# Stepwise substitutions in a minibinder against leupeptin-inactivating enzyme 1

The target is the P/Homo B domain of leupeptin-inactivating enzyme 1 from Streptomyces exfoliatus.

Target sequence: VPPGQSFENTADVNVPDSPAAAVSSPITVSGVTGNAPATTKVDVNIVHTYRGDLVVDLVAPDGTVYNLHNRSGGSADNLVQTYTVNASSEVANGVWNLRVKDTAAQDVGYINSWKITF

Starting minibinder: RPKHPSLFLQYPVGASPEQIKEQIEKMKKDAKEMKKPKEKKAFMELVEKMLESDESPDVIALENGFDVEVTEVMNGKQPMININITLRQ

The two are predicted to dock like this:
């Protein structure tokens, strides 16, 4: 058991080519008292053929958006990254979503997994 | 078809030079992993100049011929500076 409170979704979610709507992968968080910490950690594993096409957001249970990645990395494959997010204004329990949009044609991928840690 | 490779730099409004350089180090990973040699070389050279200087990253990018978009956005209640740096042809 990890020392922090971690919640993970390992189901693949297809990220269709542009101009498709963004896709979301949910994590239901329960058993956490109060708000998320300022040190909330988000681990992202997205398989993709052109990382620079991606926009990736964390969406809190109340719908507040935290942008994590915005079209960086050009031709690099995949997005495997850890983000620290000050989500301290958010109640931790509820449904968090990783939201991923492919902003350009010709490349495809899927959300392999992601994890949120409090 | 035409892909315009970019780097993305994000830091909170009021960030210290150390916080900004930490984010530049993360941006360097994106540059290192680019597969096209000319793009990789251009962005790696830019990132190294940013790490060697205390000048604002958007200024350094403009001085070196890159297209630069600077926006202020909210991540939750935290205002952030977002900088997208795009390679011109």
């Amino acid at each position: 058991v990890p020392p922090g409170q971690s919640f993970e979704n390992t189901a693949d979610v297809n990220v269709p080519d542009s101009p498709a709507a963004a896709v979301s992968s949910p994590i239901t968080v329960s058993g956490v008292t109060g708000n998320a910490p300022a040190t909330t950690k988000v681990d992202v594993n997205i398989v993709h053929t052109y990382r620079g096409d991606l926009v990736v957001d964390l969406v809190a249970p109340d719908g507040t958006v935290y942008n994590l990645h915005n079209r960086s990395g050009g031709s690099a494959d995949n997005l495997v990254q850890t983000y620290t997010v000050n989500a301290s204004s958010e109640v931790a329990n509820g449904v968090w979503n990783l939201r991923v949009k492919d902003t350009a044609a010709q490349d495809v991928g899927y959300i392999n997994s992601w994890k949120i840690t409090f | 078809r035409p892909k315009h490779p970019s780097l993305f730099l994000q830091y909170p409004v009021g960030a210290s030079p150390e916080q900004i350089k930490e984010q530049i180090e993360k941006m360097k990973k994106d540059a290192k992993e680019m597969k096209k040699p000319k793009e990789k070389k251009a962005f790696m050279e830019l990132v190294e100049k940013m790490l060697e200087s205390d000048e604002s990253p958007d200024v350094i990018a403009l001085e070196n011929g890159f297209d630069v978009e600077v926006t202020e956005v909210m991540n939750g209640k935290q205002p952030m500076i977002n900088i997208n740096i795009t390679l011109r042809q």

All structures and binding effects described here are computed predictions, not measurements.

## Step 1: R1P, K3P, K36D

With the loop substitutions R1P, K3P and K36D, computed binding goes down slightly. Binder Lys3 forms salt bridges with target Asp53 and Asp107, which uncharged proline cannot replace. Pro3 still rests against target Tyr50, perhaps softening the loss. The starting design remains the parent, the best design so far and the basis for the next step.

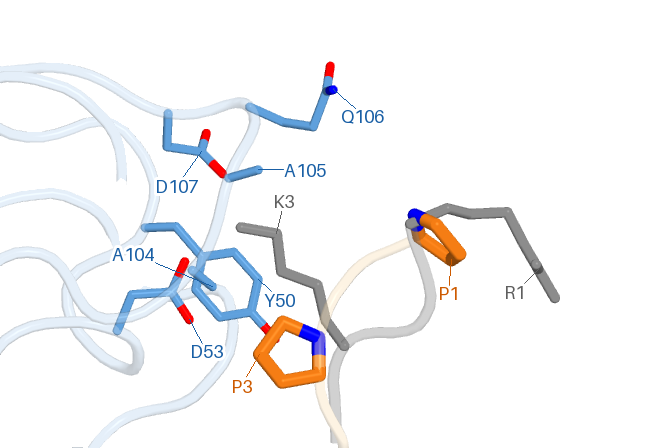
K3P and R1P near target Tyr50, Asp53 and Asp107, with old side chains gray, new ones orange and target residues blue. These views use one predicted model apiece and draw its polar contacts as dashes; the text goes by what most predictions agree on, which may be fewer bonds.

## Step 2: I24L, K26L, T71E

The predicted effect of I24L, K26L and T71E is slightly positive. In the binder's first helix, position 26 only grazes target Gln81, before and after. Neither nearby position 24 nor position 71 in the second strand holds a lasting target contact, so the contacts leave the gain unexplained. All three substitutions carry forward.

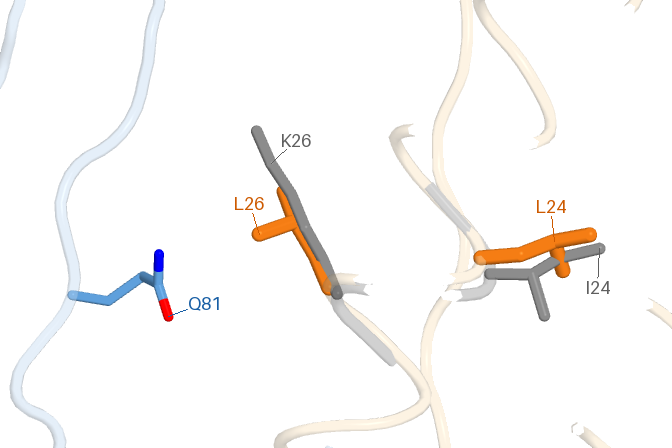
K26L and I24L, shown with target Gln81.

## Step 3: S6Y, E33D, M34H

The design with S6Y, E33D and M34H underperforms the parent in silico. Tyr6, on the binder's first strand, adds hydrogen bonds to target Asn70 and Arg71, while binder Asp33 and His34 preserve their predecessors' contacts. However, binder Phe8 stops packing against target His69 and Ser72, which may outweigh the additions.

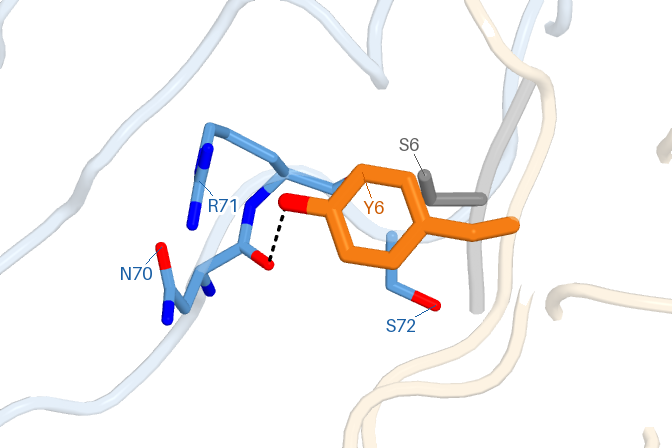
S6Y beside target Asn70, Arg71 and Ser72.

## Step 4: K3M, F8I, K29H

After K3M, F8I and K29H, the modelled interface deteriorates sharply. Binder Met3 gives up lysine's salt bridges, and Ile8 lacks the aromatic ring that lay against target His69 and Asn70. In the binder's first helix, His29 loses the hydrogen bonds to target Val80 and Gln81. Any of these losses could contribute.

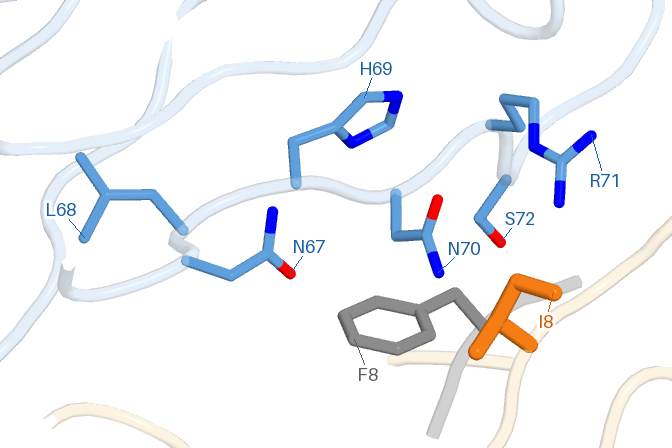
F8I alongside target residues Asn67 through Ser72.

## Step 5: S6Y, L26H, E39Q

S6Y, L26H and E39Q leave computed binding about the same, and the parent stays. Binder Tyr6 leans on target Arg71, and binder His26 remains peripheral. In the binder's second helix, Gln39 drops the hydrogen bonds glutamate made to target Ser75. Either those bonds matter little or gains elsewhere offset them.

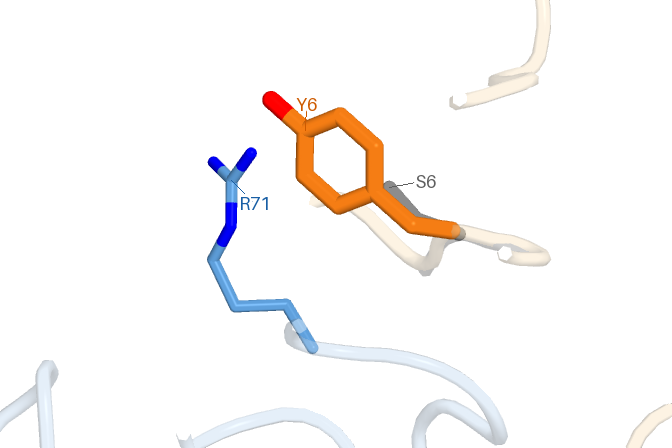
S6Y next to target Arg71.

## Step 6: K3P, K36D, M74Q

Combining K3P, K36D and M74Q gives a design that is inferior by the score. Binder Pro3 merely brushes target Ala104, losing both the salt bridges and the packing against target Tyr50, which may explain a clearer drop than in step 1. Binder Asp36 keeps only a backbone hydrogen bond to target Ser75, while binder position 74 had little contact to lose.

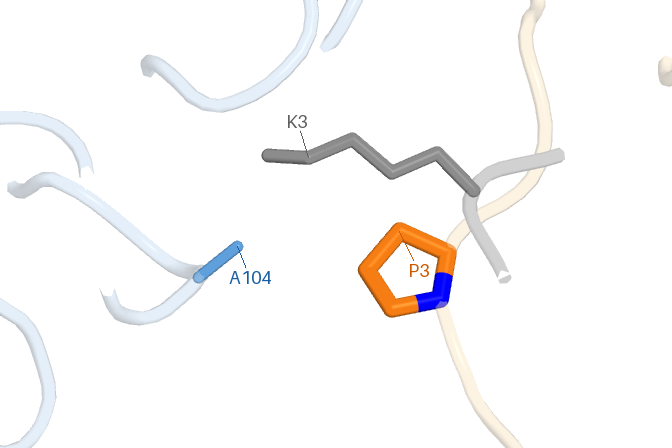
K3P near target Ala104, with the old binder laid onto the new pose.

## Step 7: K36F, E69W, G76L

The predicted effect of K36F, E69W and G76L is roughly neutral, and none is kept. Binder Phe36 still sits against target Ser75, without the backbone hydrogen bond. The binder's Trp69 finds no stable partner, and its Leu76 only skims target Val65. The added hydrophobic bulk seems to have little to settle into.

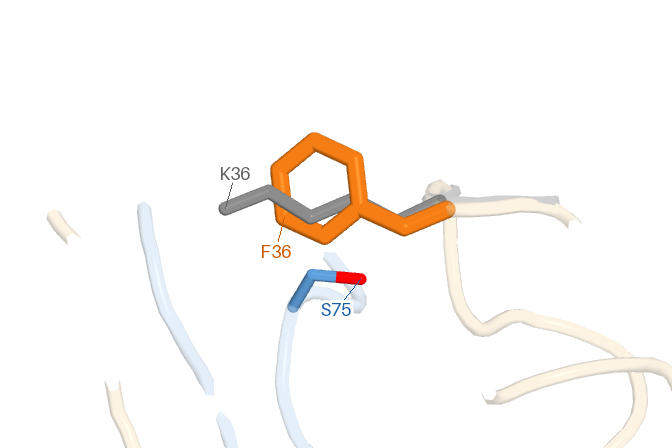
K36F beside target Ser75.

## Step 8: P17K, E52A, M74E, T86I

With P17K, E52A, M74E and T86I, the design outperforms the parent in silico and replaces it. None of the new residues, spread over the binder's helices and strands, steadily touches the target. Elsewhere, binder Ser6 gains a hydrogen bond to the backbone of target Arg71, and binder Lys77 gains a salt bridge to target Asp62. The benefit may be indirect, and no single substitution can be credited.

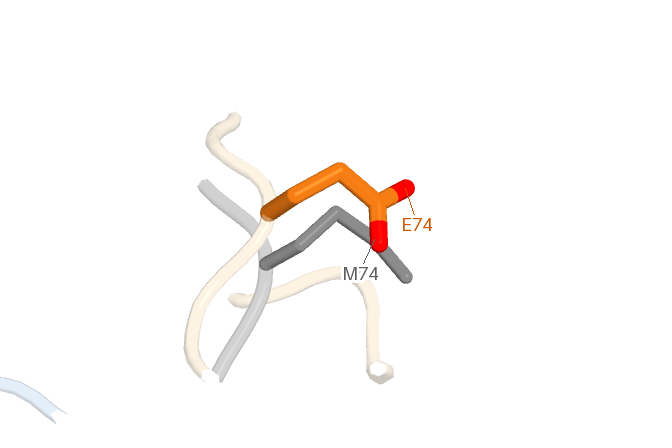
M74E, with no target residue close enough to be drawn.

## Step 9: R1P, K29E, E33Q, K36D

R1P, K29E, E33Q and K36D send computed binding down steeply. Reversing the charge at binder position 29 removes the hydrogen bonds to target Val80 and Gln81. A helical turn away, Gln33 still hydrogen-bonds to target Arg51, but a neutral amide cannot form glutamate's salt bridge. A loosened first helix is a plausible cause.

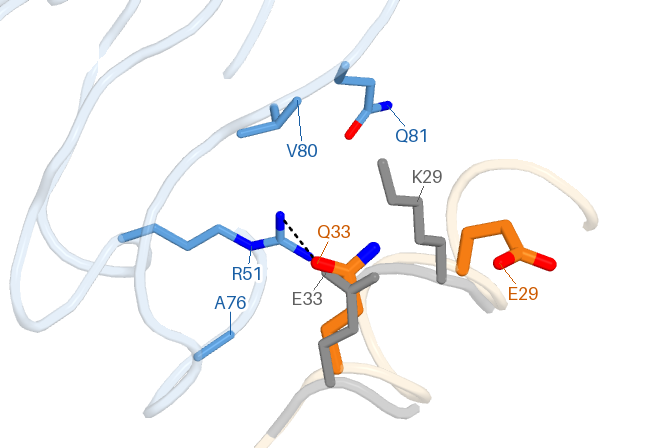
E33Q and K29E with target Arg51, Val80 and Gln81.

## Step 10: F8G, M34V, K36D, Q78E

Together, F8G, M34V, K36D and Q78E have a strongly negative predicted effect. Binder Gly8 retains the backbone hydrogen bond to target Ser72 but has no side chain to pack. In the loop after the binder's first helix, Val34 and Asp36 let go of target Gly73 and Ser75, respectively. Binder Glu78 offers only a glancing contact in return.

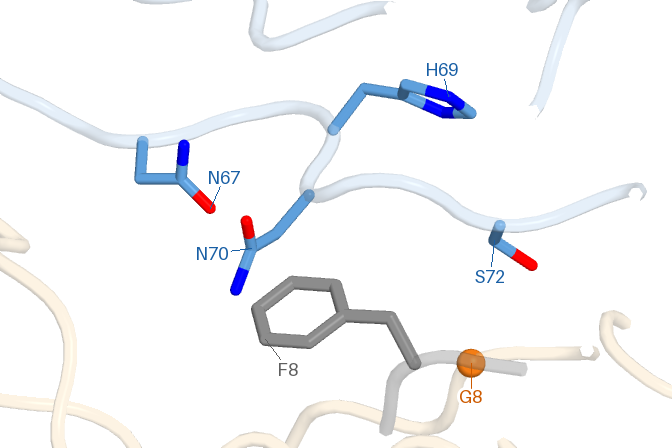
F8G near target Asn67, His69, Asn70 and Ser72.

## Step 11: R1P, P2S, K3F

Under R1P, P2S and K3F, computed binding holds about level, so the parent is retained. Binder Phe3 loses all of lysine's contacts. However, binder Pro1 now lies against target Tyr50 and Gln106, and binder Ser2 hydrogen-bonds to target Asp53 and Arg71. Neighbors in the terminal loop can apparently cover for the missing lysine.

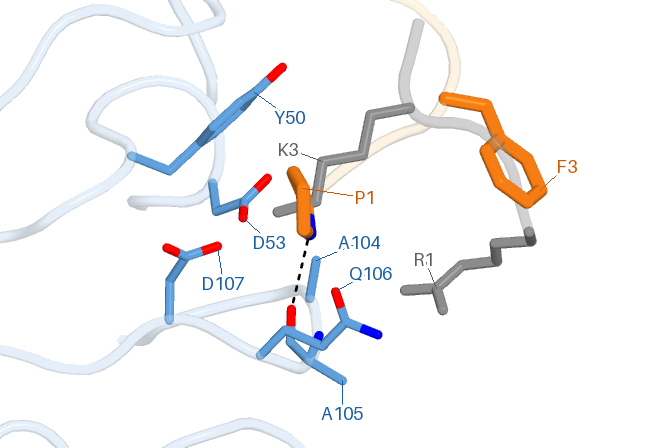
R1P and K3F near target Tyr50, Asp53 and Gln106, with the old binder laid onto the new pose.

## Step 12: R1D, M34N, E39Y

The variant carrying R1D, M34N and E39Y is far inferior by the score. Binder Asn34 only skirts target Gly73, where methionine packed, and binder Tyr39 loses the hydrogen bonds to target Ser75. Binder Lys3 also parts from target Tyr50 and Asp107, possibly because an acidic terminus is unwelcome near that acidic patch.

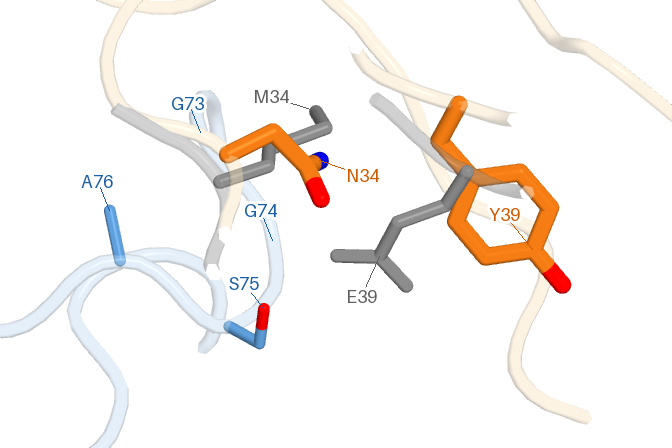
M34N and E39Y beside target Gly73 through Ala76.

## Step 13: R1P, F8Q, L26K, E33D

R1P, F8Q, L26K and E33D make the modelled interface deteriorate greatly. Binder Gln8 hydrogen-bonds to the backbone of target Asn70 but does not reproduce the ring's packing. Binder Asp33 keeps the salt bridge to target Arg51. The binder's unchanged Lys3 loses its own salt bridges, suggesting that the damage spreads beyond the substituted sites.

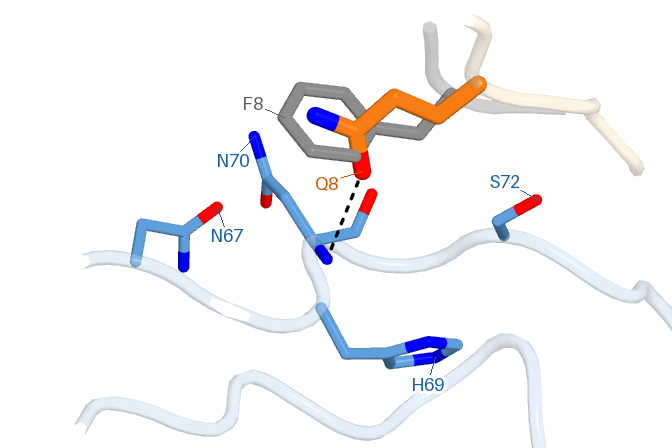
F8Q with target Asn67, His69, Asn70 and Ser72.

## Step 14: R1P, L9I, L62I

With R1P, L9I and L62I, computed binding goes up slightly, making this the new parent. Binder position 1 gives up a faint touch on target Ala105. The binder's Ile9, in the first strand, and Ile62, in the third helix, have no regular target contact, like the leucines they replace. The contacts do not account for the gain.

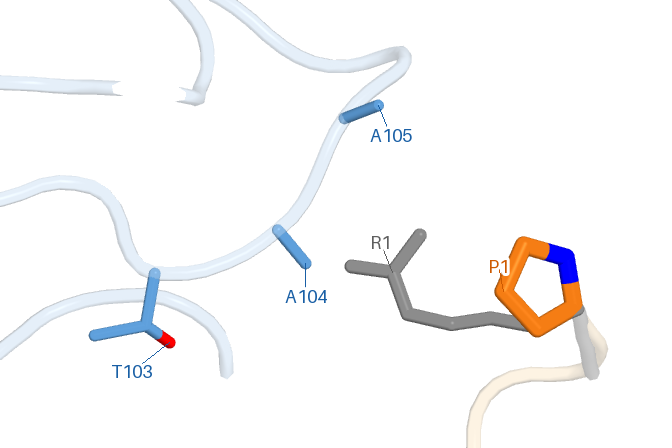
R1P near target Thr103, Ala104 and Ala105.

## Step 15: F8Q, L26K, Q78E

The combination of F8Q, L26K and Q78E underperforms by a wide margin in silico. This time binder Gln8 does pack against target Asn70 and Ser72, so simply touching them seems insufficient. The binder's Lys26 and Glu78 hardly reach the target, while its Lys3, Gln10 and Lys29 each lose hydrogen bonding. Phenylalanine may help seat the wider interface, though its role is not isolated.

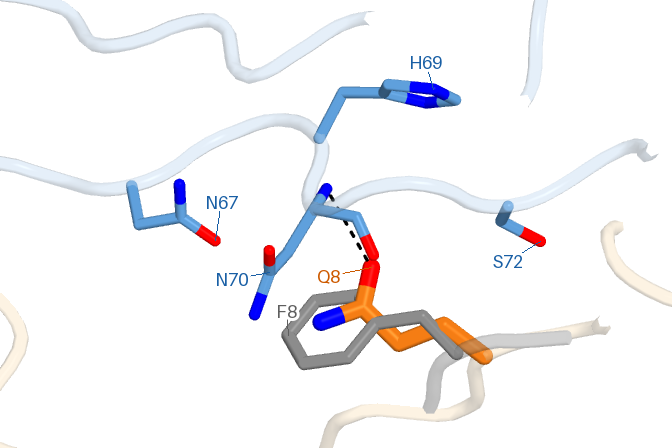
F8Q beside target Asn67, His69, Asn70 and Ser72.

## Step 16: K3P, H4N, F8W, Q89S

For K3P, H4N, F8W and Q89S, the predicted effect is negative. Binder Trp8 spreads its larger ring across target Asn67 through Asn70, but binder Gln10 loses its hydrogen bond to that stretch. The binder's Pro3 again forfeits the salt bridges, and its positions 4 and 89 stay out of contact. Tryptophan itself may or may not be at fault.

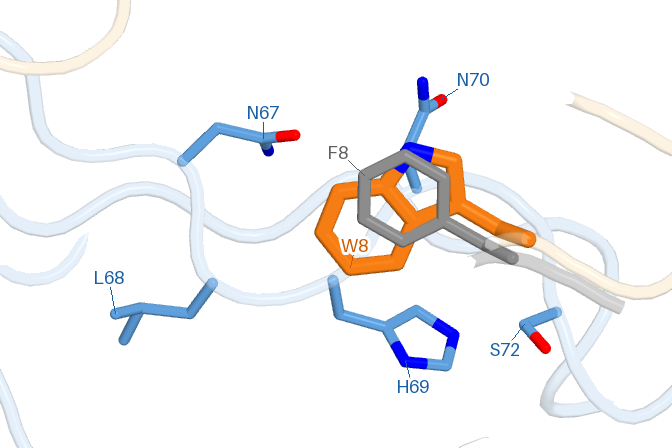
F8W alongside target Asn67 through Asn70 and Ser72.

## Step 17: D30Y, E33W, E39L

D30Y, E33W and E39L drive computed binding far down. The binder can no longer be placed reliably, so its new contacts are unknown. In the parent, Asp30 and Glu33 pair with target Arg51, and Glu39 hydrogen-bonds to target Ser75. Replacing these acids with bulky, uncharged groups probably removes an electrostatic anchor.

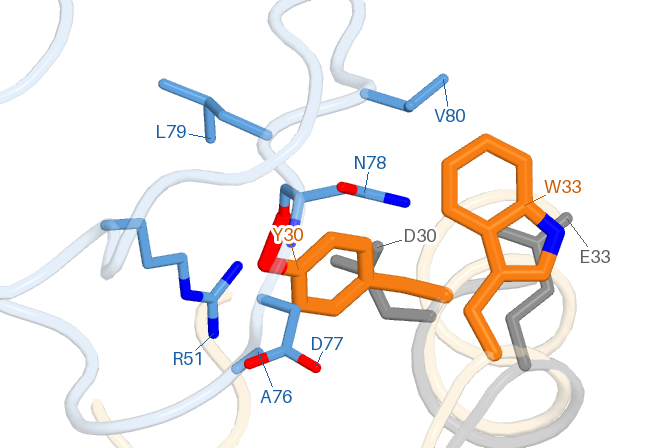
D30Y and E33W near target Arg51 and Ala76 through Val80, with the old binder laid onto the new pose.

## Step 18: K3A, L26K, E63K

With K3A, L26K and E63K, the design is much inferior by the score. Binder Ala3, short and uncharged, cannot pair with the target's aspartates, and neither new lysine finds a partner on the target. Binder Lys29 also loses its hydrogen bonds to target Val80 and Gln81. Positive charge seems useful only where it is well placed.

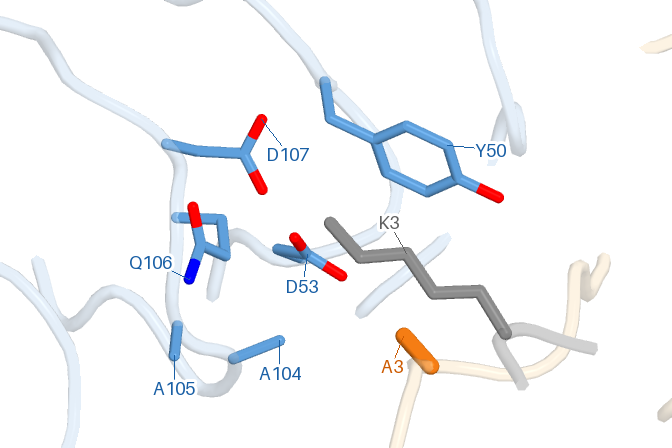
K3A with target Tyr50, Asp53, Ala104 and Asp107.

## Step 19: K3Y, D30L, K35Y, K36Q

Following K3Y, D30L, K35Y and K36Q, the modelled interface deteriorates severely. The pose is too uncertain to assign contacts. The substitutions remove the charges linking binder Lys3 to target Asp53 and Asp107, binder Asp30 to target Arg51, and binder Lys35 to target Asp77. Losing them together likely leaves too little to orient the binder.

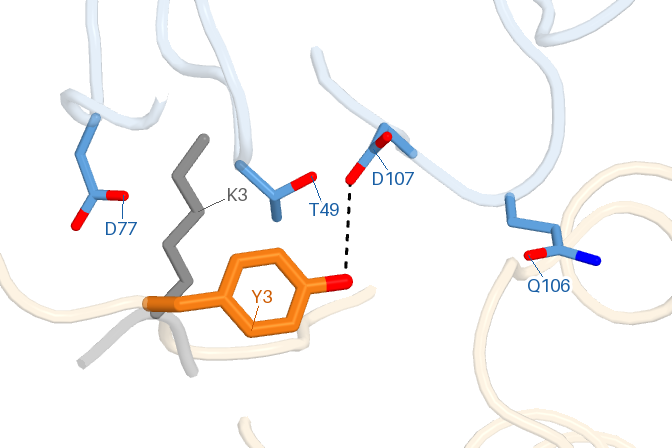
K3Y with target Thr49, Asp77, Gln106 and Asp107, the old binder laid onto the new pose.

## The resulting design

The best design is the parent from step 14, which far outperforms the start in silico and has a confidently predicted interface. It carries R1P, L9I, P17K, I24L, K26L, E52A, L62I, T71E, M74E and T86I.

Final sequence: PPKHPSLFIQYPVGASKEQIKEQLELMKKDAKEMKKPKEKKAFMELVEKMLASDESPDVIAIENGFDVEVEEVENGKQPMININIILRQ

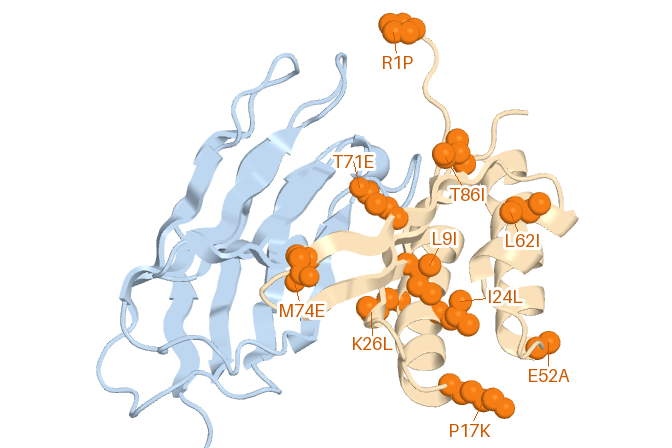
The whole final complex, with the target pale blue, the binder pale orange and side chains that differ from the start as orange spheres.

## What this target wants from a binder

The predictions favor matched charges. On the binder, that means lysine at position 3 for target Asp53 and Asp107, acids at 30 and 33 for target Arg51, lysine at 35 for target Asp77, and lysine at 77 for target Asp62 and Glu90.

They also favor a close fit along target Asn67 through Ser75. The binder's Ser6 and Phe8 supply backbone hydrogen bonds, its Phe8 ring and Met34 provide nonpolar packing, and its Gln10 and Asn75 offer amides to the target backbone. Beside this stretch, the long side chain of binder Lys29 donates hydrogen bonds to target Val80 and Gln81.

Because substitutions come in groups, these preferences are inferences. The predictions argue against replacing binder Phe8, Lys29, Asp30, Glu33 or Met34, and against removing binder Lys3 unless its neighbors take over the patch. Extra bulk brings no evident benefit. Every computed gain comes from keeping the main contact residues and changing positions that touch the target little or not at all.